Q: How does a helical minibinder grip a site made mostly of loops, where exposed hydrophobic side chains lie among free backbone groups and acidic residues? The target is Peptidase S1 from Cyanobacteriota.

Target sequence: MSLGLPKFLQRISIAVLSISIAPLVTSANETSHFGTLRVTADEPAIAAGYTGGSLSLPLAIANRDREGNLCLGFGDPLPDYQLVLDRSFANLSLVVDSGGRDTTLVVRGPRDAIVRCADDSEDGTDAVLVASDWEPGTYDIWVGAIEPGVQWSYTLSIVP

Starting binder: QIFDFKGISKERFEEAAELFEDGPIELSDEEKEDIQKKSPLLQKFAKYMKENRGKTKKEKKKGKKQRKDFAKFVNIHLSYLSKLKKIEESQ

Predicted complex (target, then binder):
């Protein structure tokens, strides 16, 4: 099963086998990795997360945003967050702070055909998405990475 | 800047982008994973990124456009291969 494992990993593998992999009960209804966010007129949403996964987000979600820009990045099929908006917002800014890592953003909603993408800030490599015309509804947010399979810690701020 | 990718020309990149139509390609989660697991391009890209990400802020900024352009190519190319696979399966 594990090709190319050194001897010490074989001992570790035996220990893992003895523990028995409890089936990962992944809820079929889980809607995001890190939870649901809400934004009010006067308070940003702030959350912590980390990147991961090797799935092309354009392949999985959308190749282009509503302005025709190519989407970018790698992540998981499950979004990092859901965002619930109870009202319209003329503008929202989504700001990723990963310490200057090359992160990306893909936001889908409130309908599946509406996608917003961003990949960098003016001054760095952290993703910043500034967009207008946010309707009430539920949105899915993916925080991706420019390269597959990297786990980078970040904070996400959503600012009206 | 011209993409400097082994065996992948600018013309092939632009052909893939033009063949790629608006909207997502309808694929199951299994099909998406299968395409990615079988893509030598993704392996080459991951190695390129590991070797070229840079350590300092200056180094990270210097190569940023090239890294982003290669990532765009990889993402488009995976979508292009998926579309070709679906066309072949429909025949």
């Amino acid at each position: 099963m594990s090709l190319g494992l050194p001897k010490f990993l074989q001992r570790i593998s035996i220990a893992v086998l003895s523990i028995s992999i409890a089936p990962l009960v992944t809820s079929a209804n889980e809607t995001s990795h890190f939870g649901t966010l809400r934004v009010t007129a006067d308070e940003p949403a702030i959350a912590a997360g980390y990147t991961g996964g090797s799935l092309s987000l354009p392949l999985a979600i959308a190749n282009r945003d509503r302005e025709g820009n190519l989407c970018l990045g790698f992540g998981d099929p499950l979004p990092d967050y859901q965002l619930v908006l109870d009202r319209s917002f003329a503008n929202l800014s989504l700001v990723v702070d990963s310490g200057g890592r090359d992160t990306t953003l893909v936001v889908r909603g409130p309908r599946d055909a509406i996608v917003r993408c961003a990949d960098d800030s003016e001054d760095g490599t952290d993703a910043v998405l500034v967009a207008s015309d946010w309707e009430p509804g539920t949105y899915d947010i993916w925080v991706g990475a420019i390269e597959p399979g990297v786990q980078w810690s970040y904070t996400l701020s959503i600012v009206p | 800047q011209i993409f400097d990718f082994k065996g992948i020309s600018k013309e092939r990149f632009e052909e893939a982008a033009e063949l790629f139509e608006d909207g997502p390609i309808e694929l199951s989660d299994e099909e998406k994973e299968d395409i990615q697991k079988k893509s030598p391009l993704l392996q080459k890209f991951a190695k390129y990124m590991k070797e070229n990400r840079g350590k300092t802020k200056k180094e990270k900024k210097k190569g940023k456009k090239q890294r982003k352009d290669f990532a765009k190519f990889v993402n488009i190319h995976l979508s292009y291969l998926s579309k070709l696979k679906k066309i072949e399966e429909s025949q």

A: It has to cover nonpolar surface without leaving buried polar groups unpaired. Every structure and effect here comes from comparing computed predictions, with nothing measured. Each trial alters the best binder so far, the incumbent.

Q: Is N75H a gain or a loss for binding?

A: A large predicted gain, and it becomes the incumbent. In helix 4, His75 keeps asparagine's hydrogen bonds to target Ser56 and the Gly73 backbone, while its packing spreads from Pro58 to Ser56, Leu72, Gly73 and Phe74. That fuller fit seems to outweigh contacts lost by binder Lys32 and Ser79.

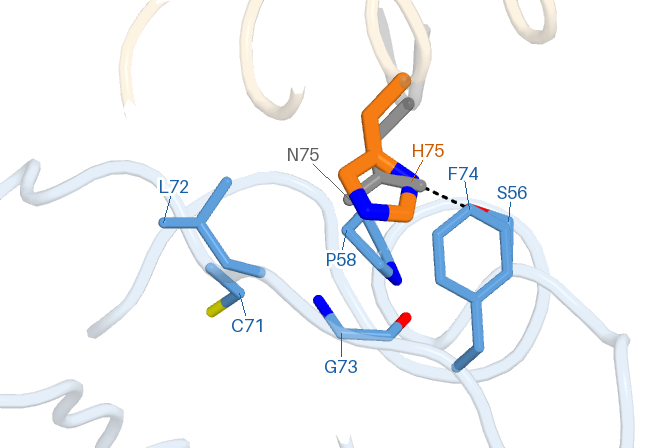
N75H, old side chain gray and new orange, with target Ser56, Pro58 and Cys71 to Phe74 in blue. The close-ups each come from a single predicted structure, whose polar contacts are dashed; the text follows the consensus of the predictions, so the two can differ.

Q: Does M49Q with S82K sacrifice binding strength?

A: Yes, predicted strength drops sharply, and the binder has no reliable placement. Met49 in helix 3 normally rests on target Glu147, and Ser82 in helix 4 on target Leu59. Either substitution could be responsible.

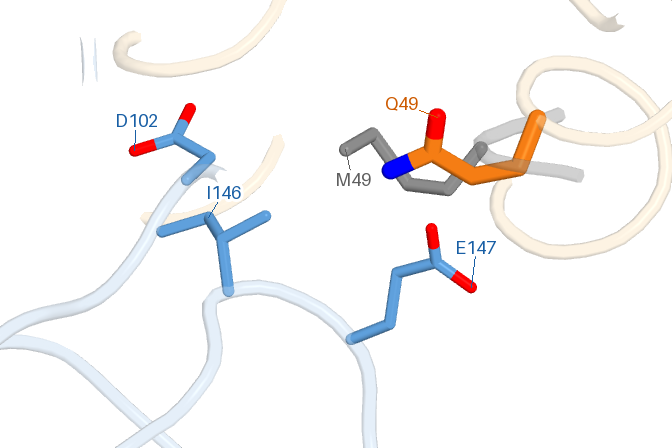
M49Q near target Ile146 and Glu147.

Q: Is L42W with K64Y a gain-of-affinity pair?

A: No, modelled affinity falls greatly. Trp42 in helix 3 keeps leucine's contacts with target Phe74 and Pro148. In helix 4, Tyr64 loses lysine's salt bridge to target Asp120 and its backbone hydrogen bonds to Ser121 and Gly124, which may contribute.

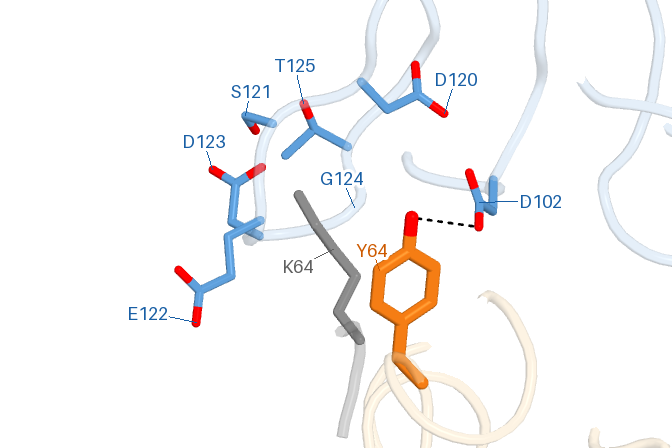
K64Y beside target Asp102 and Asp120 to Thr125.

Q: I need a binder at least as good as the incumbent. Does F45K clear that bar?

A: No, it is predicted to fall far short, with no dependable docking. Phe45 in helix 3 covers target Phe74 and Ile146 to Pro148, a largely nonpolar patch that probably suits a charged, flexible chain poorly.

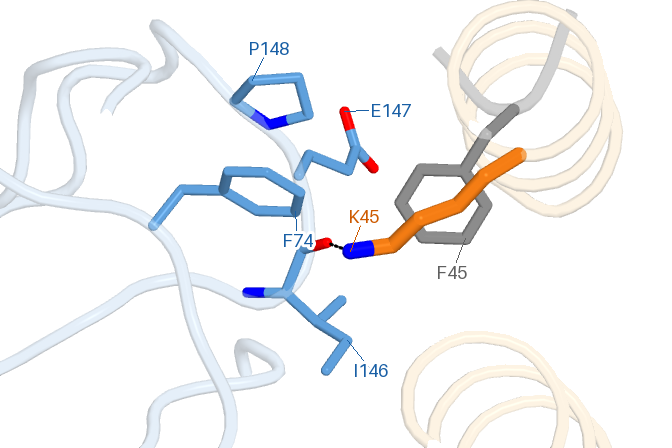
F45K with target Phe74 and Ile146 to Pro148.

Q: Would the binder bind better or worse after F45Y?

A: Neither, it is expected to be similar, so Phe45 stays. Tyrosine still covers target Phe74 and Pro148 and adds a hydrogen bond to the Ile146 backbone, perhaps offsetting the packing lost on Ile146 and Glu147.

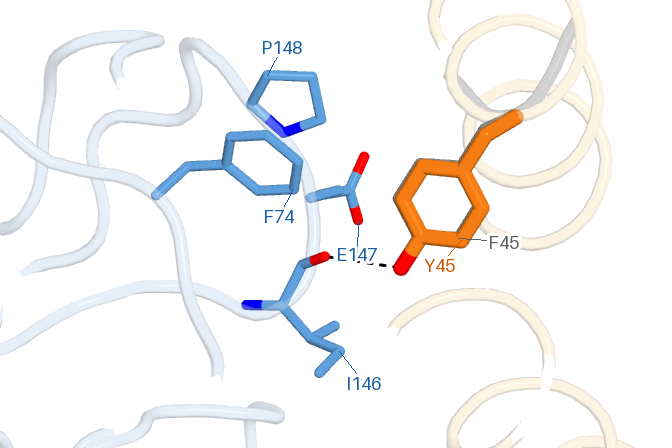
F45Y with target Phe74, Ile146 and Pro148.

Q: Is R53K a gain or a loss?

A: A predicted loss. Arg53, in a binder loop, forms a salt bridge with target Glu147, which lysine hardly reaches. Keeping the charge is apparently not enough without arginine's length and broad tip.

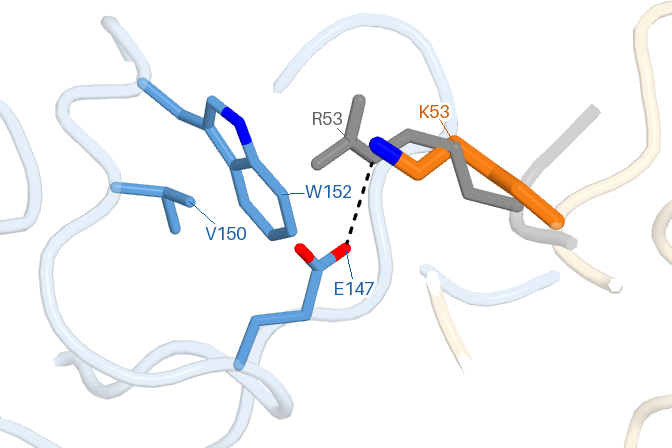
R53K near target Glu147, Val150 and Trp152.

Q: Does Q36E with K64Y sacrifice strength?

A: Yes, computed strength declines. In helix 2, Glu36 keeps glutamine's hydrogen bond to the target backbone at Ser56 but loses the one at Ser54. Tyr64 hydrogen-bonds to target Asp120 but cannot replace the salt bridge. Either loss may matter.

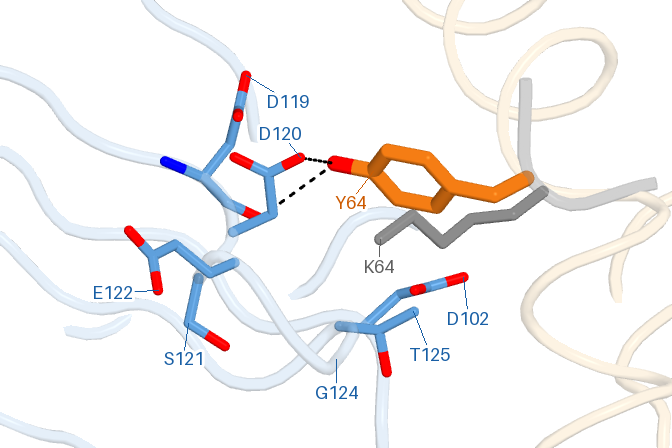
K64Y among target Asp102, Asp119, Asp120 and Thr125.

Q: Do E21A and K50R together raise affinity?

A: No, predicted affinity is about unchanged, and neither is kept. Binder loop residue 21 gives up its salt bridge to target Arg64, suggesting that bridge is dispensable. Residue 50 in helix 3 only grazes target Glu147 either way.

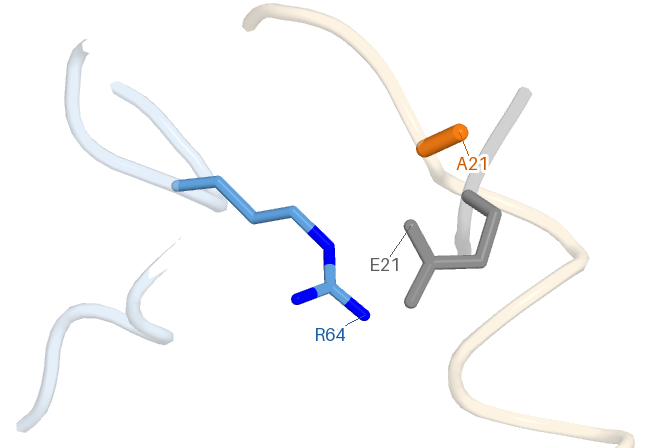
E21A beside target Arg64.

Q: Does H75Y at least match the incumbent?

A: No, it falls far short in the prediction, which finds no convincing bound arrangement. Tyrosine is probably too large for the niche histidine fills between target Ser56, Pro58 and Gly73.

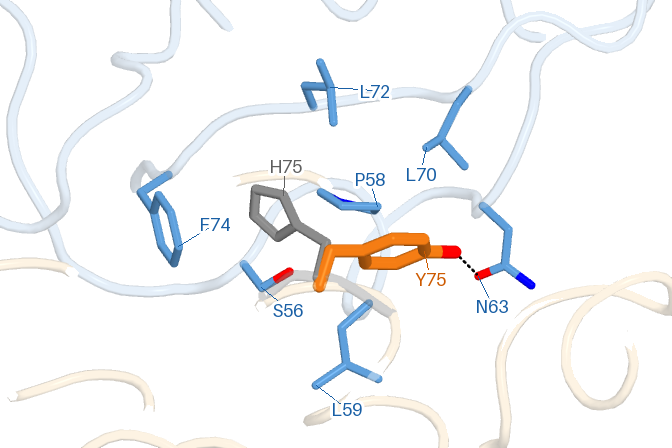
H75Y among target Ser56, Pro58, Leu72 and Phe74.

Q: Is binding better or worse after K68T with S79A?

A: Neither, it is modelled as similar, and the incumbent stays. In helix 4, Thr68 loses lysine's salt bridge to target Asp119, while residue 79 still only brushes target Leu59. Binder Lys64 switches from target Asp120 to Asp102, so this acidic region may allow alternative pairings.

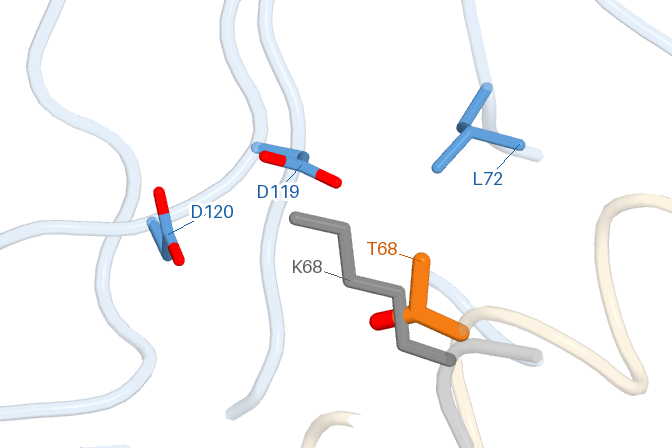
K68T near target Leu72, Asp119 and Asp120.

Q: Is E21W with F45Y a gain or a loss?

A: A predicted gain, and both carry forward. Trp21 trades the salt bridge with target Arg64 for packing against Pro58, Asn63 and Leu70 and a hydrogen bond to Asn63. Tyr45 again bonds to the target Ile146 backbone. Since F45Y alone is neutral, tryptophan probably supplies the benefit.

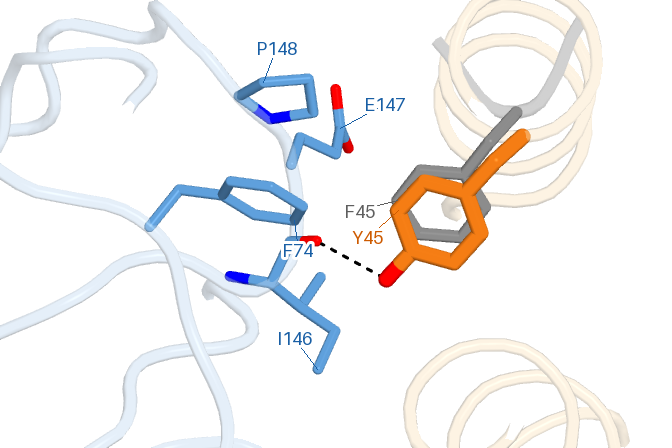
F45Y beside target Phe74 and Ile146 to Pro148.

Q: Does W21F with A71W cost binding strength?

A: Yes, the predicted cost is large, and the binder's placement becomes uncertain. Phe21 cannot make tryptophan's hydrogen bond, and Trp71 in helix 4 may crowd target Ile146, where alanine fits. Their effects cannot be separated.

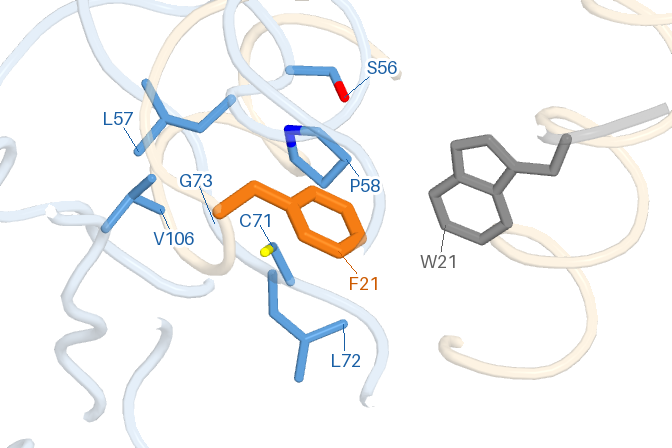
W21F, laid onto the earlier design's pose, near target Ser56, Pro58 and Leu72.

Q: Is Q36L with K64T a gain-of-affinity pair?

A: No, expected affinity is much lower, with no trustworthy docking. Gln36 bonds to the target backbone at Ser54 and Ser56, and Lys64 at Ser121 and Gly124. Leucine's side chain cannot hydrogen-bond and threonine is short, so both attachments may fail.

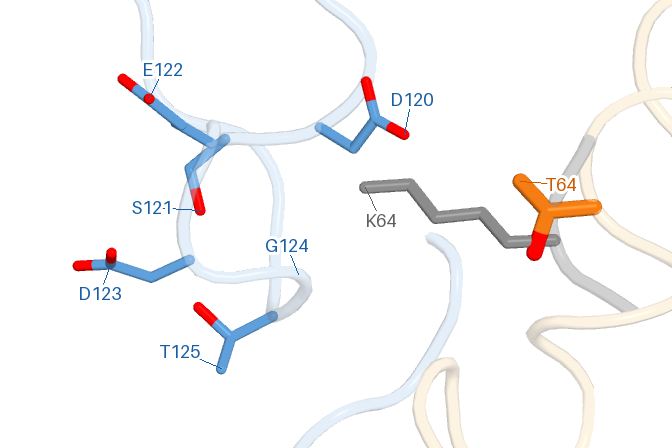
K64T beside target Asp120 to Thr125.

Q: Does D29L with S79I clear the incumbent's bar?

A: Yes, it is predicted to surpass it, and both are kept. Leu29 in helix 2 adds target Leu55 to an existing Pro77 contact. Ile79 settles against target Pro58 and Asn63, where serine made little contact. Added nonpolar packing at either position plausibly helps.

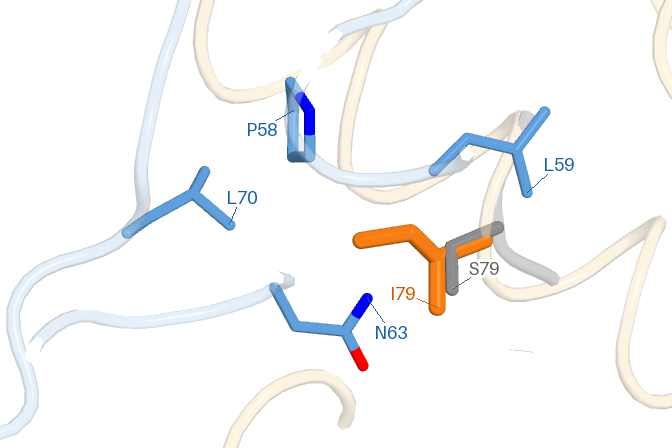
S79I with target Pro58, Leu59, Asn63 and Leu70.

Q: Would the binder hold on more or less tightly after G54K?

A: Neither, by the prediction, so it is not adopted. This binder loop position makes no lasting contact with the target as glycine or as lysine.

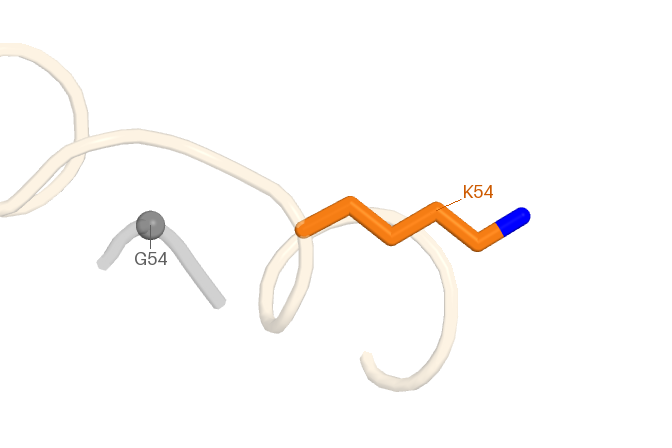
G54K, the old binder laid onto the new pose, with no target residue close enough to draw.

Q: Is D4E with I35V a gain or a loss?

A: The prediction suggests a wash, and the incumbent stands. Binder residues 4, in a loop, and 35, in helix 2, have no consistent target partner before or after.

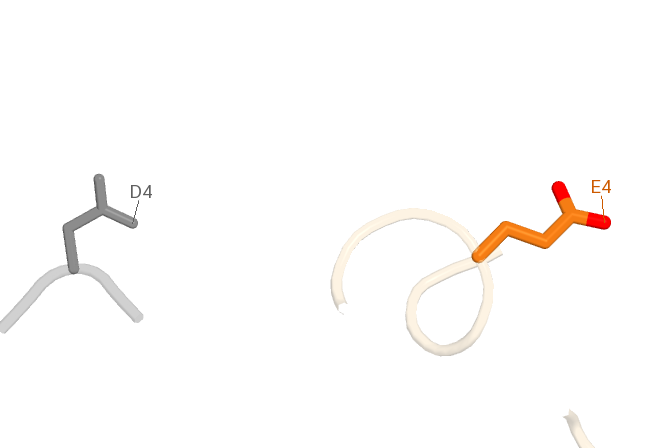
D4E, the old binder laid onto the new pose, with no target residue in drawing range.

Q: Does I25Y with K72H sacrifice strength?

A: No, computed strength is preserved, though neither is kept. Binder loop residue 25 loses its contact with target Leu59, while His72 in helix 4 touches target Leu72 as well as Leu70. The changes may cancel, or both may matter little.

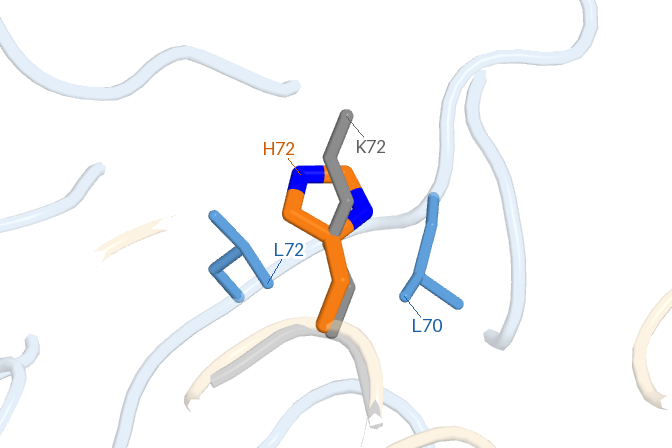
Binder K72H beside target Leu70 and Leu72.

Q: Which design is best overall?

A: The one carrying E21W, D29L, F45Y, N75H and S79I, which has a confidently modelled interface and is predicted to bind far better than the start.

Final binder: QIFDFKGISKERFEEAAELFWDGPIELSLEEKEDIQKKSPLLQKYAKYMKENRGKTKKEKKKGKKQRKDFAKFVHIHLIYLSKLKKIEESQ

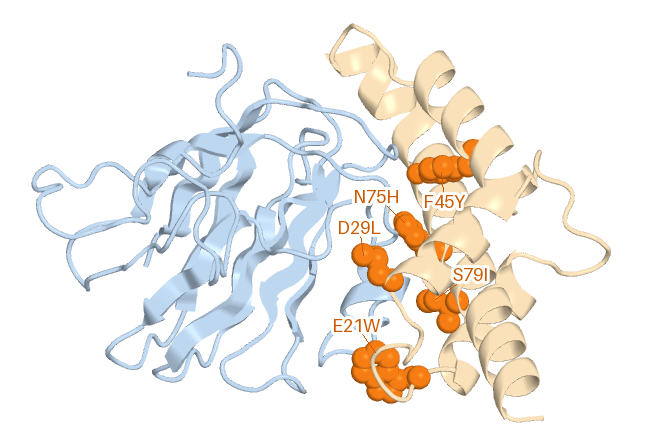
The final complex, target pale blue and binder pale orange, with side chains that differ from the start as orange spheres.

Q: What does this target want from a binder?

A: The predictions favor histidine at binder position 75, combining hydrogen bonds with close packing, an aromatic ring at 45 over target Phe74 and Pro148, and arginine at 53 to reach target Glu147.

Paired substitutions give less direct support for nonpolar bulk at binder Trp21, Leu29 and Ile79. Trp21's exact seat is uncertain, since the final model rests it on target Arg64. Pairs also argue for keeping binder Gln36 and Lys64, which hydrogen-bond to the target's loop backbones.

The predictions disfavor tyrosine at 75 and lysine at 45 or 53. Less certainly, they caution against enlarging binder Leu42 or Ala71 and against replacing Met49 or Ser82.